Mutating a nanobody against a helix-turn-helix regulator

The target is a helix-turn-helix transcriptional regulator from Oceanospirillales, possibly a single domain of it: MNEPTNVQIINDNAGQPAFAVVPYSEWLKLSAHASDEALIPHEVVEIMVNKNVSLLSAWRRFKKLTQAEMGQRLNTTQAAVAQLEAVGNTPHEATLHRWANALNVSVDALRED

The starting binder is a nanobody, numbered sequentially along its chain: QVQLQESGGGLVQAGGSLRLSCAASGSISNAFALGWYRQAPGKQRELVAAIVSRGLTYYANSVKGRFTISRDNAANTVYLQMNSLKPEDTAVYYCNVRFQLSDGSFVDYWGQGTQVTVSS

All structures and outcomes here are predicted by a model, and none has been measured.

The binder's Ser53, in CDR2, rests against the target's Glu112. Is S53P predicted to weaken or strengthen the grip? Neither: it is essentially unchanged, so the starting design stays. Proline leans on the target's Met48 instead, while the binder's Arg54 takes up contact with Glu112, apparently an even trade.

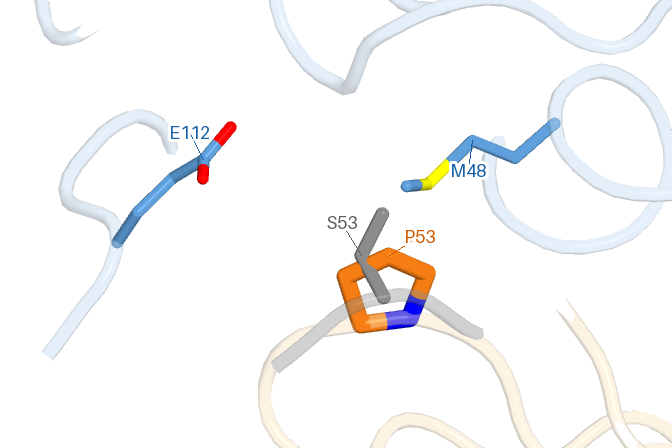
S53P near the target's Met48 and Glu112, with the old side chain in gray, the new one in orange and target residues in blue. The close-ups each come from a single predicted structure, whose polar contacts are dashed; only those that persist from model to model count as bonds in the text.

Gly55, also in CDR2, only grazes the target's Glu112. True or false: G55N changes predicted binding very little. False; it improves, and this mutant becomes the best design so far. Asparagine brushes the target's Glu112 and Asp113, too lightly to explain the gain, though it might influence the loop's shape.

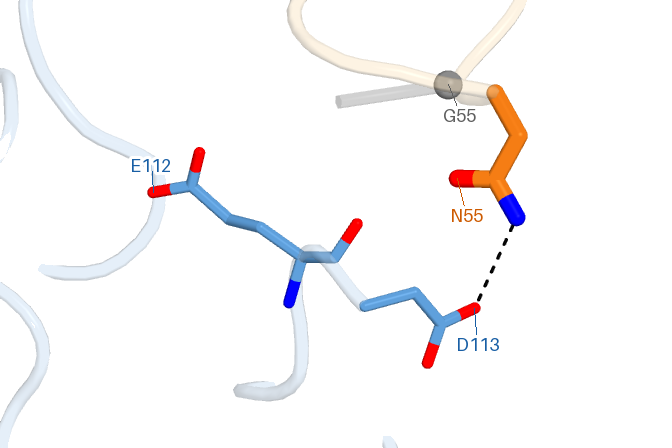
G55N beside the target's Glu112 and Asp113.

Further along CDR2, Leu56 lies against the target's Val45, Met48 and Leu55, and Tyr58 against its His42, Val45 and Glu46. Is predicted binding preserved with L56Y and Y58H together? No, it is greatly reduced, and the pair is dropped. The mutant has no reliable placement on the target. Tyrosine may crowd the hydrophobic patch, or histidine may cover too little surface, but their effects cannot be separated.

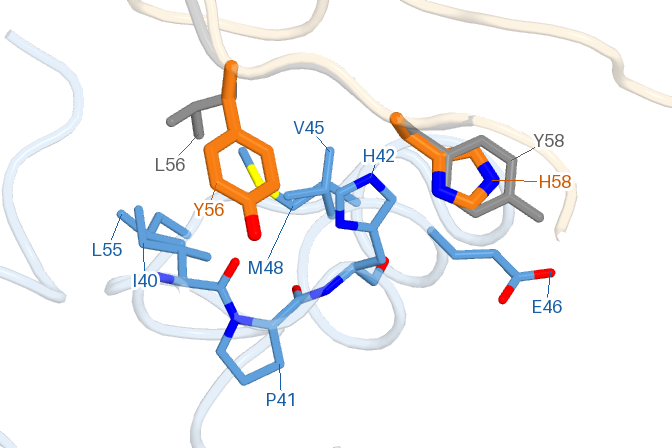
L56Y and Y58H, overlaid on the earlier pose, with the target's His42, Val45, Glu46, Met48 and Leu55.

L56G removes the binder side chain that meets the target's Val45, Met48 and Leu55. Does this improve predicted binding? No, it is a large regression, and leucine stays. Again no trustworthy complex emerges. Glycine leaves the nonpolar patch uncovered and loosens the backbone, which suggests that Leu56 is an anchor.

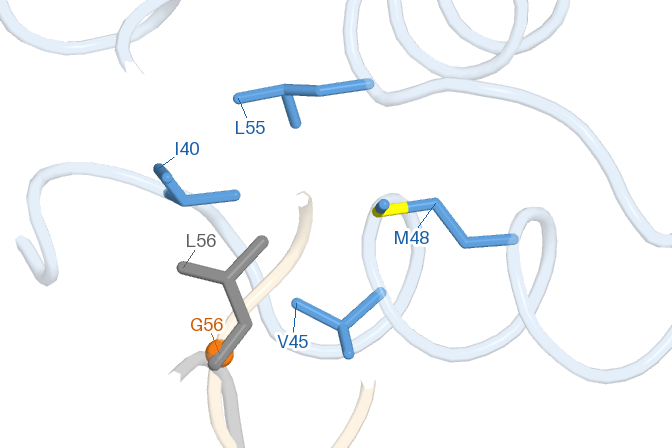
L56G, overlaid on the earlier pose, with the target's Ile40, Val45, Met48 and Leu55.

In CDR3, Gln100 sits against the target's Val87. Would Q100L be expected to mature affinity? No, it erodes predicted affinity and is set aside. Leucine still touches Val87, so the contacts do not explain the loss. Evidently a greasier side chain is not enough, even opposite a hydrophobic partner.

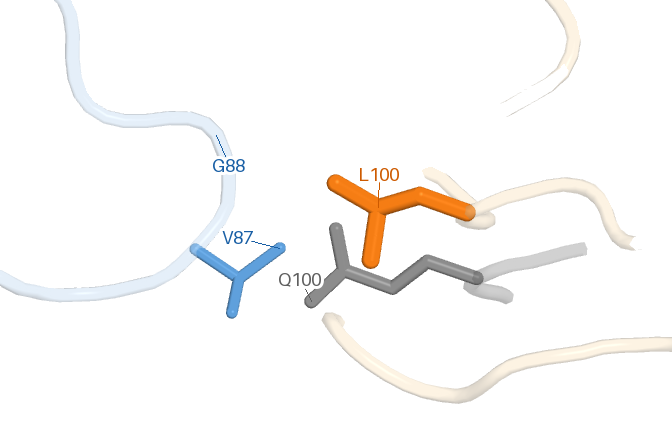
Q100L next to the target's Val87 and Gly88.

The binder's Leu56 covers the target's Val45, Met48 and Leu55, while Phe106 in CDR3 covers its Asn52 and Val87. Do L56V and F106R together weaken or strengthen the modelled grip? They weaken it greatly, and neither is kept. Valine only skims the target's Ile40 and Val45. Arginine keeps the Val87 contact and hydrogen-bonds to the target's Asn52 and Val53 backbone, but the binder shifts, and its Phe32 leaves Asn52 and Val87 for Met48. The added polar bonds seem unable to repay the lost packing.

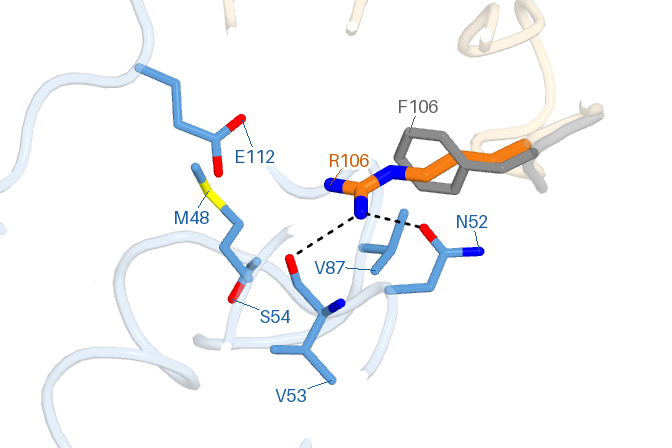
F106R, with the old binder overlaid on the new pose, near the target's Asn52, Val53 and Val87.

With Asn55 in place, the binder's Ser53 both touches and hydrogen-bonds to the target's Glu112. True or false: S53P changes predicted binding very little in this setting. False; it improves, and proline joins Asn55 in the best design so far. Pro53 meets the target's Met48, the binder's Ala50 reaches Val49, and its Arg54 gains Ile40 and a bond to the Asp108 backbone, although some packing on the target's Val45 and Leu55 goes. Proline may hold the loop in a shape that suits Arg54. Its earlier neutral result shows that a mutation's value can depend on its neighbors.

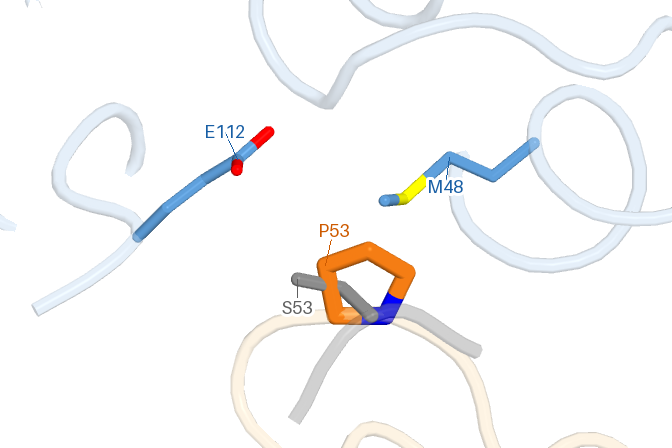
S53P, with the old binder overlaid on the new pose, near the target's Met48 and Glu112.

Thr57 in CDR2 makes only glancing contact with the target's His42 and Val45. Is predicted binding preserved in the T57S mutant? Yes, essentially, but with no gain threonine stays. Serine skims the same residues, so the missing methyl group probably contributes little.

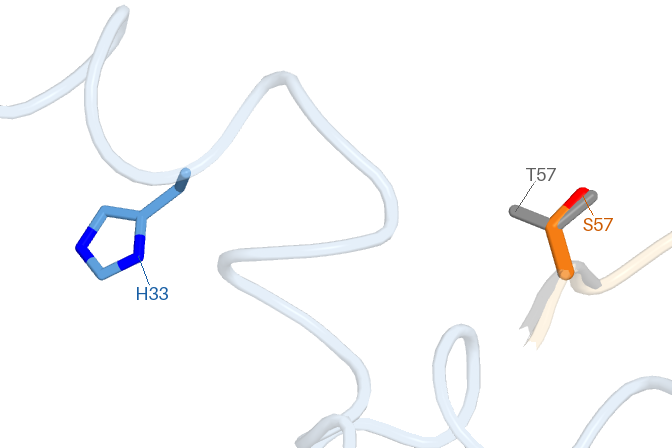
T57S, shown with the target's His33.

The binder's Tyr58 lies on the target's His42 and Glu46, and its Phe106 on Asn52 and Val87. Does combining Y58S and F106S improve predicted binding? No, it is a large regression, and both rings stay. Ser58 bonds to His42 and touches the target's Val45, and Ser106 bonds to Asn52. However, the binder moves, its Phe32 loses Asn52 and Val87, and its Ala50 loses Val49. Broad aromatic surface probably helps seat the binder, though either ring could be responsible.

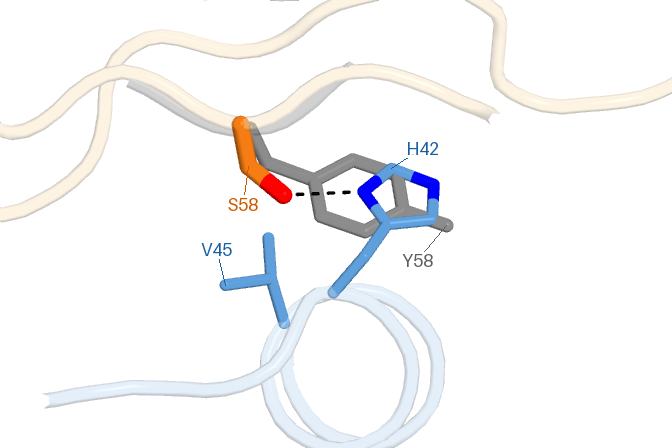
Y58S, with the old binder overlaid on the new pose, near the target's His42 and Val45.

Arg54 in CDR2 now forms a salt bridge with the target's Asp36, lies against Ile40 and Glu112, and hydrogen-bonds to the backbone of Asp108 and Arg111. Would R54W be expected to mature affinity? No, predicted affinity falls sharply, and arginine stays. Tryptophan settles against the target's Met48, Leu55 and Glu112 without the salt bridge or those hydrogen bonds. Bulk seems a poor substitute for a positive group among acidic side chains and backbone oxygens.

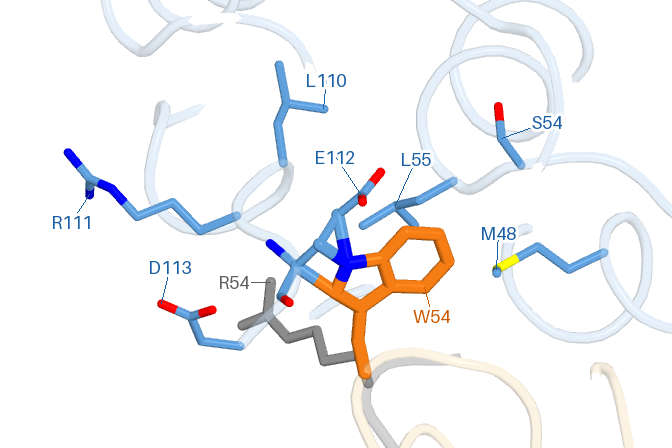
R54W among the target's Met48, Leu55, Arg111 and Glu112.

Tyr59 in CDR2 hydrogen-bonds through its backbone to the target's His42. Is Y59T predicted to weaken or strengthen the grip? It weakens it and is not kept. Threonine retains the bond, so the contacts leave the loss unexplained. The ring may support the nanobody's own structure.

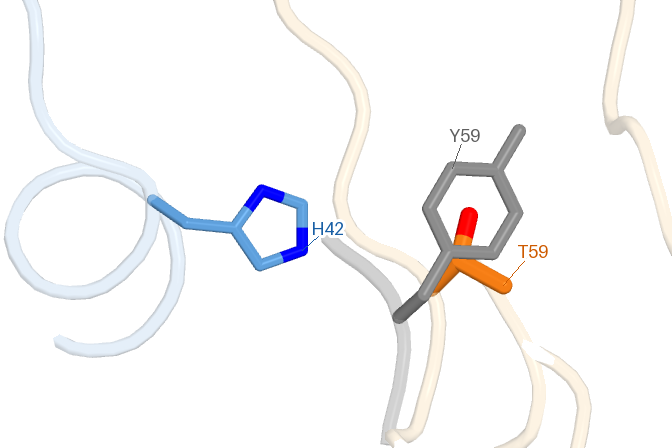
Y59T near the target's His42.

The binder's Leu56 now touches the target's Asp36, Ile40 and Val45, and its Gln100 touches Val87. True or false: L56F with Q100W changes predicted binding very little. False; it deteriorates badly, and both are discarded. Tryptophan still meets Val87, but phenylalanine keeps only Ile40. Nearby, the binder's Val52, Pro53 and Arg54 lose the target's Val49, Met48 and Ile40 respectively, though other contacts form. An oversized ring may be displacing CDR2, but tryptophan could share the blame.

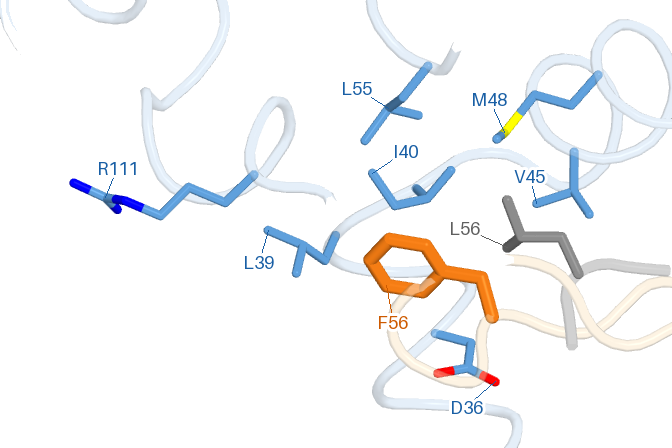
L56F near the target's Asp36, Ile40 and Val45.

The binder's Asn55 now has no lasting contact with the target, while its Gln100 still meets Val87. Is predicted binding preserved with N55R and Q100A? No, it is reduced, and neither is carried forward. Arginine finds no stable partner, and alanine hardly reaches Val87. The binder's Phe106 also loses Val87, and its Arg98 loses a bond to the target's Val49 backbone. Thinner packing around CDR3 is plausible, although an effect of arginine on CDR2 cannot be excluded.

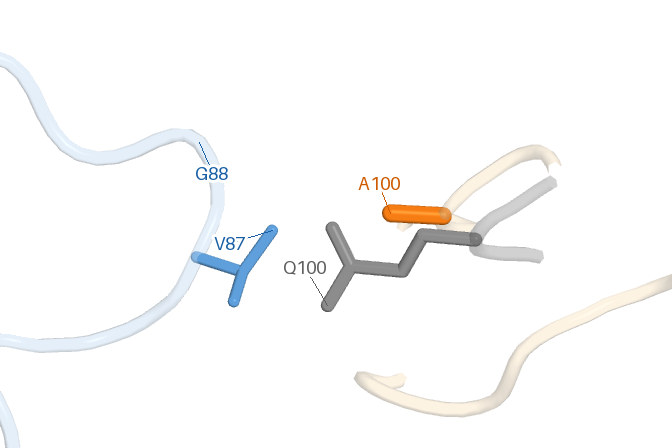
Q100A next to the target's Val87 and Gly88.

Ala33 in CDR1 makes no consistent contact, and Gln100 rests on the target's Val87. Do A33K and Q100V together improve predicted binding? Yes, and both enter the best design so far. Valine keeps the Val87 contact, while lysine hydrogen-bonds to the target's Asn52 and Val49 backbone, the latter a bond that the binder's Arg98 gives up. The binder's Pro53 and Arg54 add contacts with the target's Glu112, while its Tyr58 and Tyr59 let go of His42. Lysine suits these polar partners and compact valine may fit well, but neither can be credited alone.

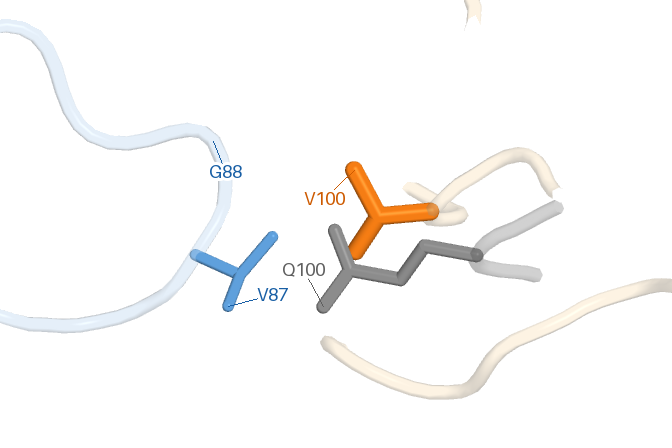
Q100V next to the target's Val87 and Gly88.

At this stage the binder's Leu56 spans the target's Ile40 and Val45. Would L56I be expected to mature affinity? No, it erodes predicted affinity, so leucine remains. Isoleucine keeps Val45 but loses Ile40. The binder's Ala50 also leaves the target's Val49, although its Tyr58 gains His42 and Val45. Isoleucine matches leucine in size but branches closer to the backbone, so shape appears to matter here.

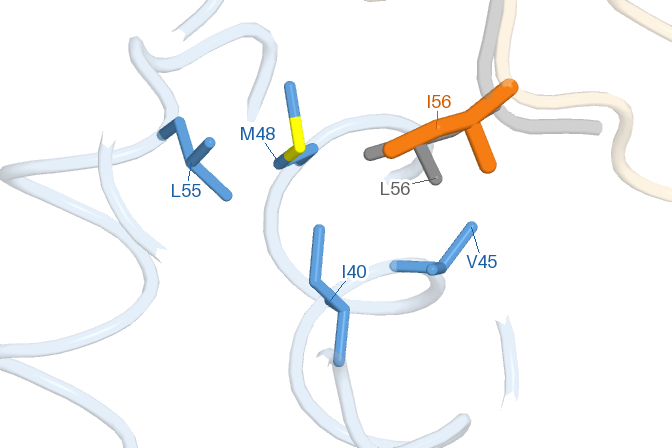
L56I among the target's Ile40, Val45, Met48 and Leu55.

The binder's Arg54 retains its links to the target's Asp36, Ile40, Asp108 and Arg111, and now also bonds to Glu112 backbone to backbone. Does R54P weaken or strengthen the modelled grip? It weakens it greatly and is dropped. Proline touches only the target's Asp113, the binder slides, and its Pro53 comes away from Met48 and Glu112. With neither a charge nor a backbone NH, proline presumably cannot sustain the network.

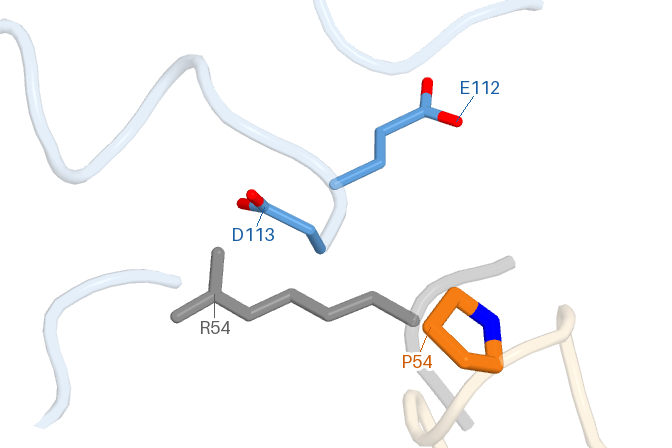
R54P, with the old binder overlaid on the new pose, near the target's Glu112 and Asp113.

R54E reverses the charge of the binder residue that pairs with the target's Asp36 and bonds to its backbone around Asp108 and Arg111. True or false: predicted binding changes very little. False; it deteriorates severely, and arginine is retained. No dependable binding position is found, probably because this acidic region repels glutamate.

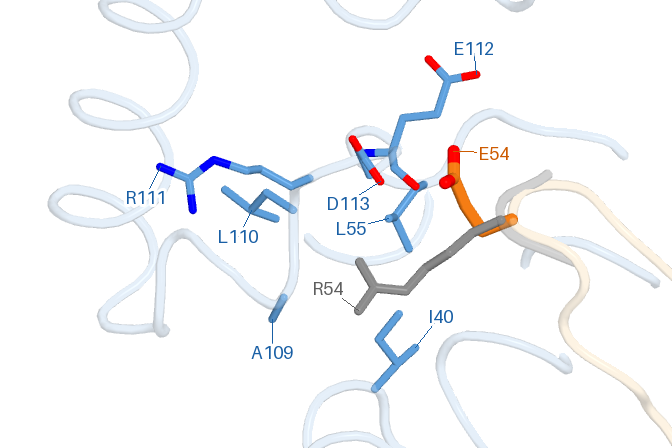
R54E near the target's Ile40, Arg111, Glu112 and Asp113.

The binder's Tyr58 now rests on the target's Glu46 and Val49. Is predicted binding preserved in the Y58F mutant? Yes, essentially, though without an advantage it is not adopted. Phenylalanine touches the same residues, suggesting that the ring does the work and the hydroxyl is dispensable.

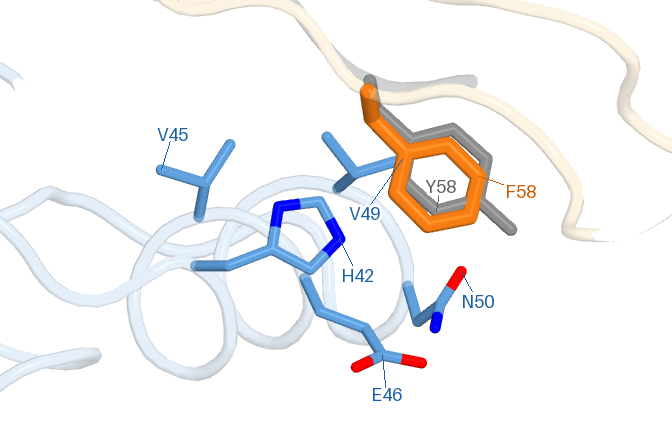
Y58F beside the target's Glu46 and Val49.

The best design overall carries A33K, S53P, G55N and Q100V. It is predicted to bind far better than the starting nanobody, with a confidently modelled interface: QVQLQESGGGLVQAGGSLRLSCAASGSISNAFKLGWYRQAPGKQRELVAAIVPRNLTYYANSVKGRFTISRDNAANTVYLQMNSLKPEDTAVYYCNVRFVLSDGSFVDYWGQGTQVTVSS

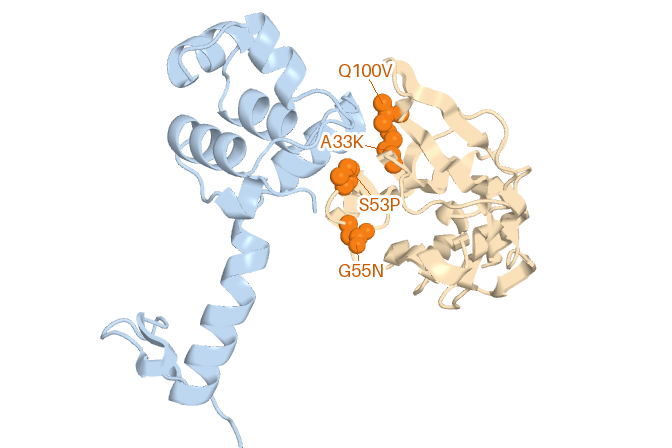
The whole final complex, with the target in pale blue, the binder in pale orange and side chains that differ from the start as orange spheres.

What, then, does this target want? The predictions favor a binder whose CDR2 combines a positive charge with closely fitted hydrophobic packing. Binder position 54 prefers arginine, which reaches the target's Asp36 and the backbone of Asp108, Arg111 and Glu112; tryptophan, proline and glutamate all fare far worse. Position 56 prefers leucine against the target's Ile40 and Val45, with even isoleucine falling short. The binder's Ala50, Val52 and Pro53 extend that packing over the target's Met48 and Val49, and proline helps once Asn55 is present. Position 58 accepts either tyrosine or phenylalanine, and Tyr59 is better kept than swapped for threonine.

Around the target's Asn52 and Val87, the predictions favor the binder's Phe32 and Phe106 for packing, with Lys33 and Arg98 supplying hydrogen bonds. Valine suits position 100 in company with Lys33, whereas leucine alone does not help. The modelled results argue against removing the charge at 54, shrinking or enlarging Leu56, and trading the aromatic rings at 58 and 106 together for small polar side chains, even when new hydrogen bonds appear.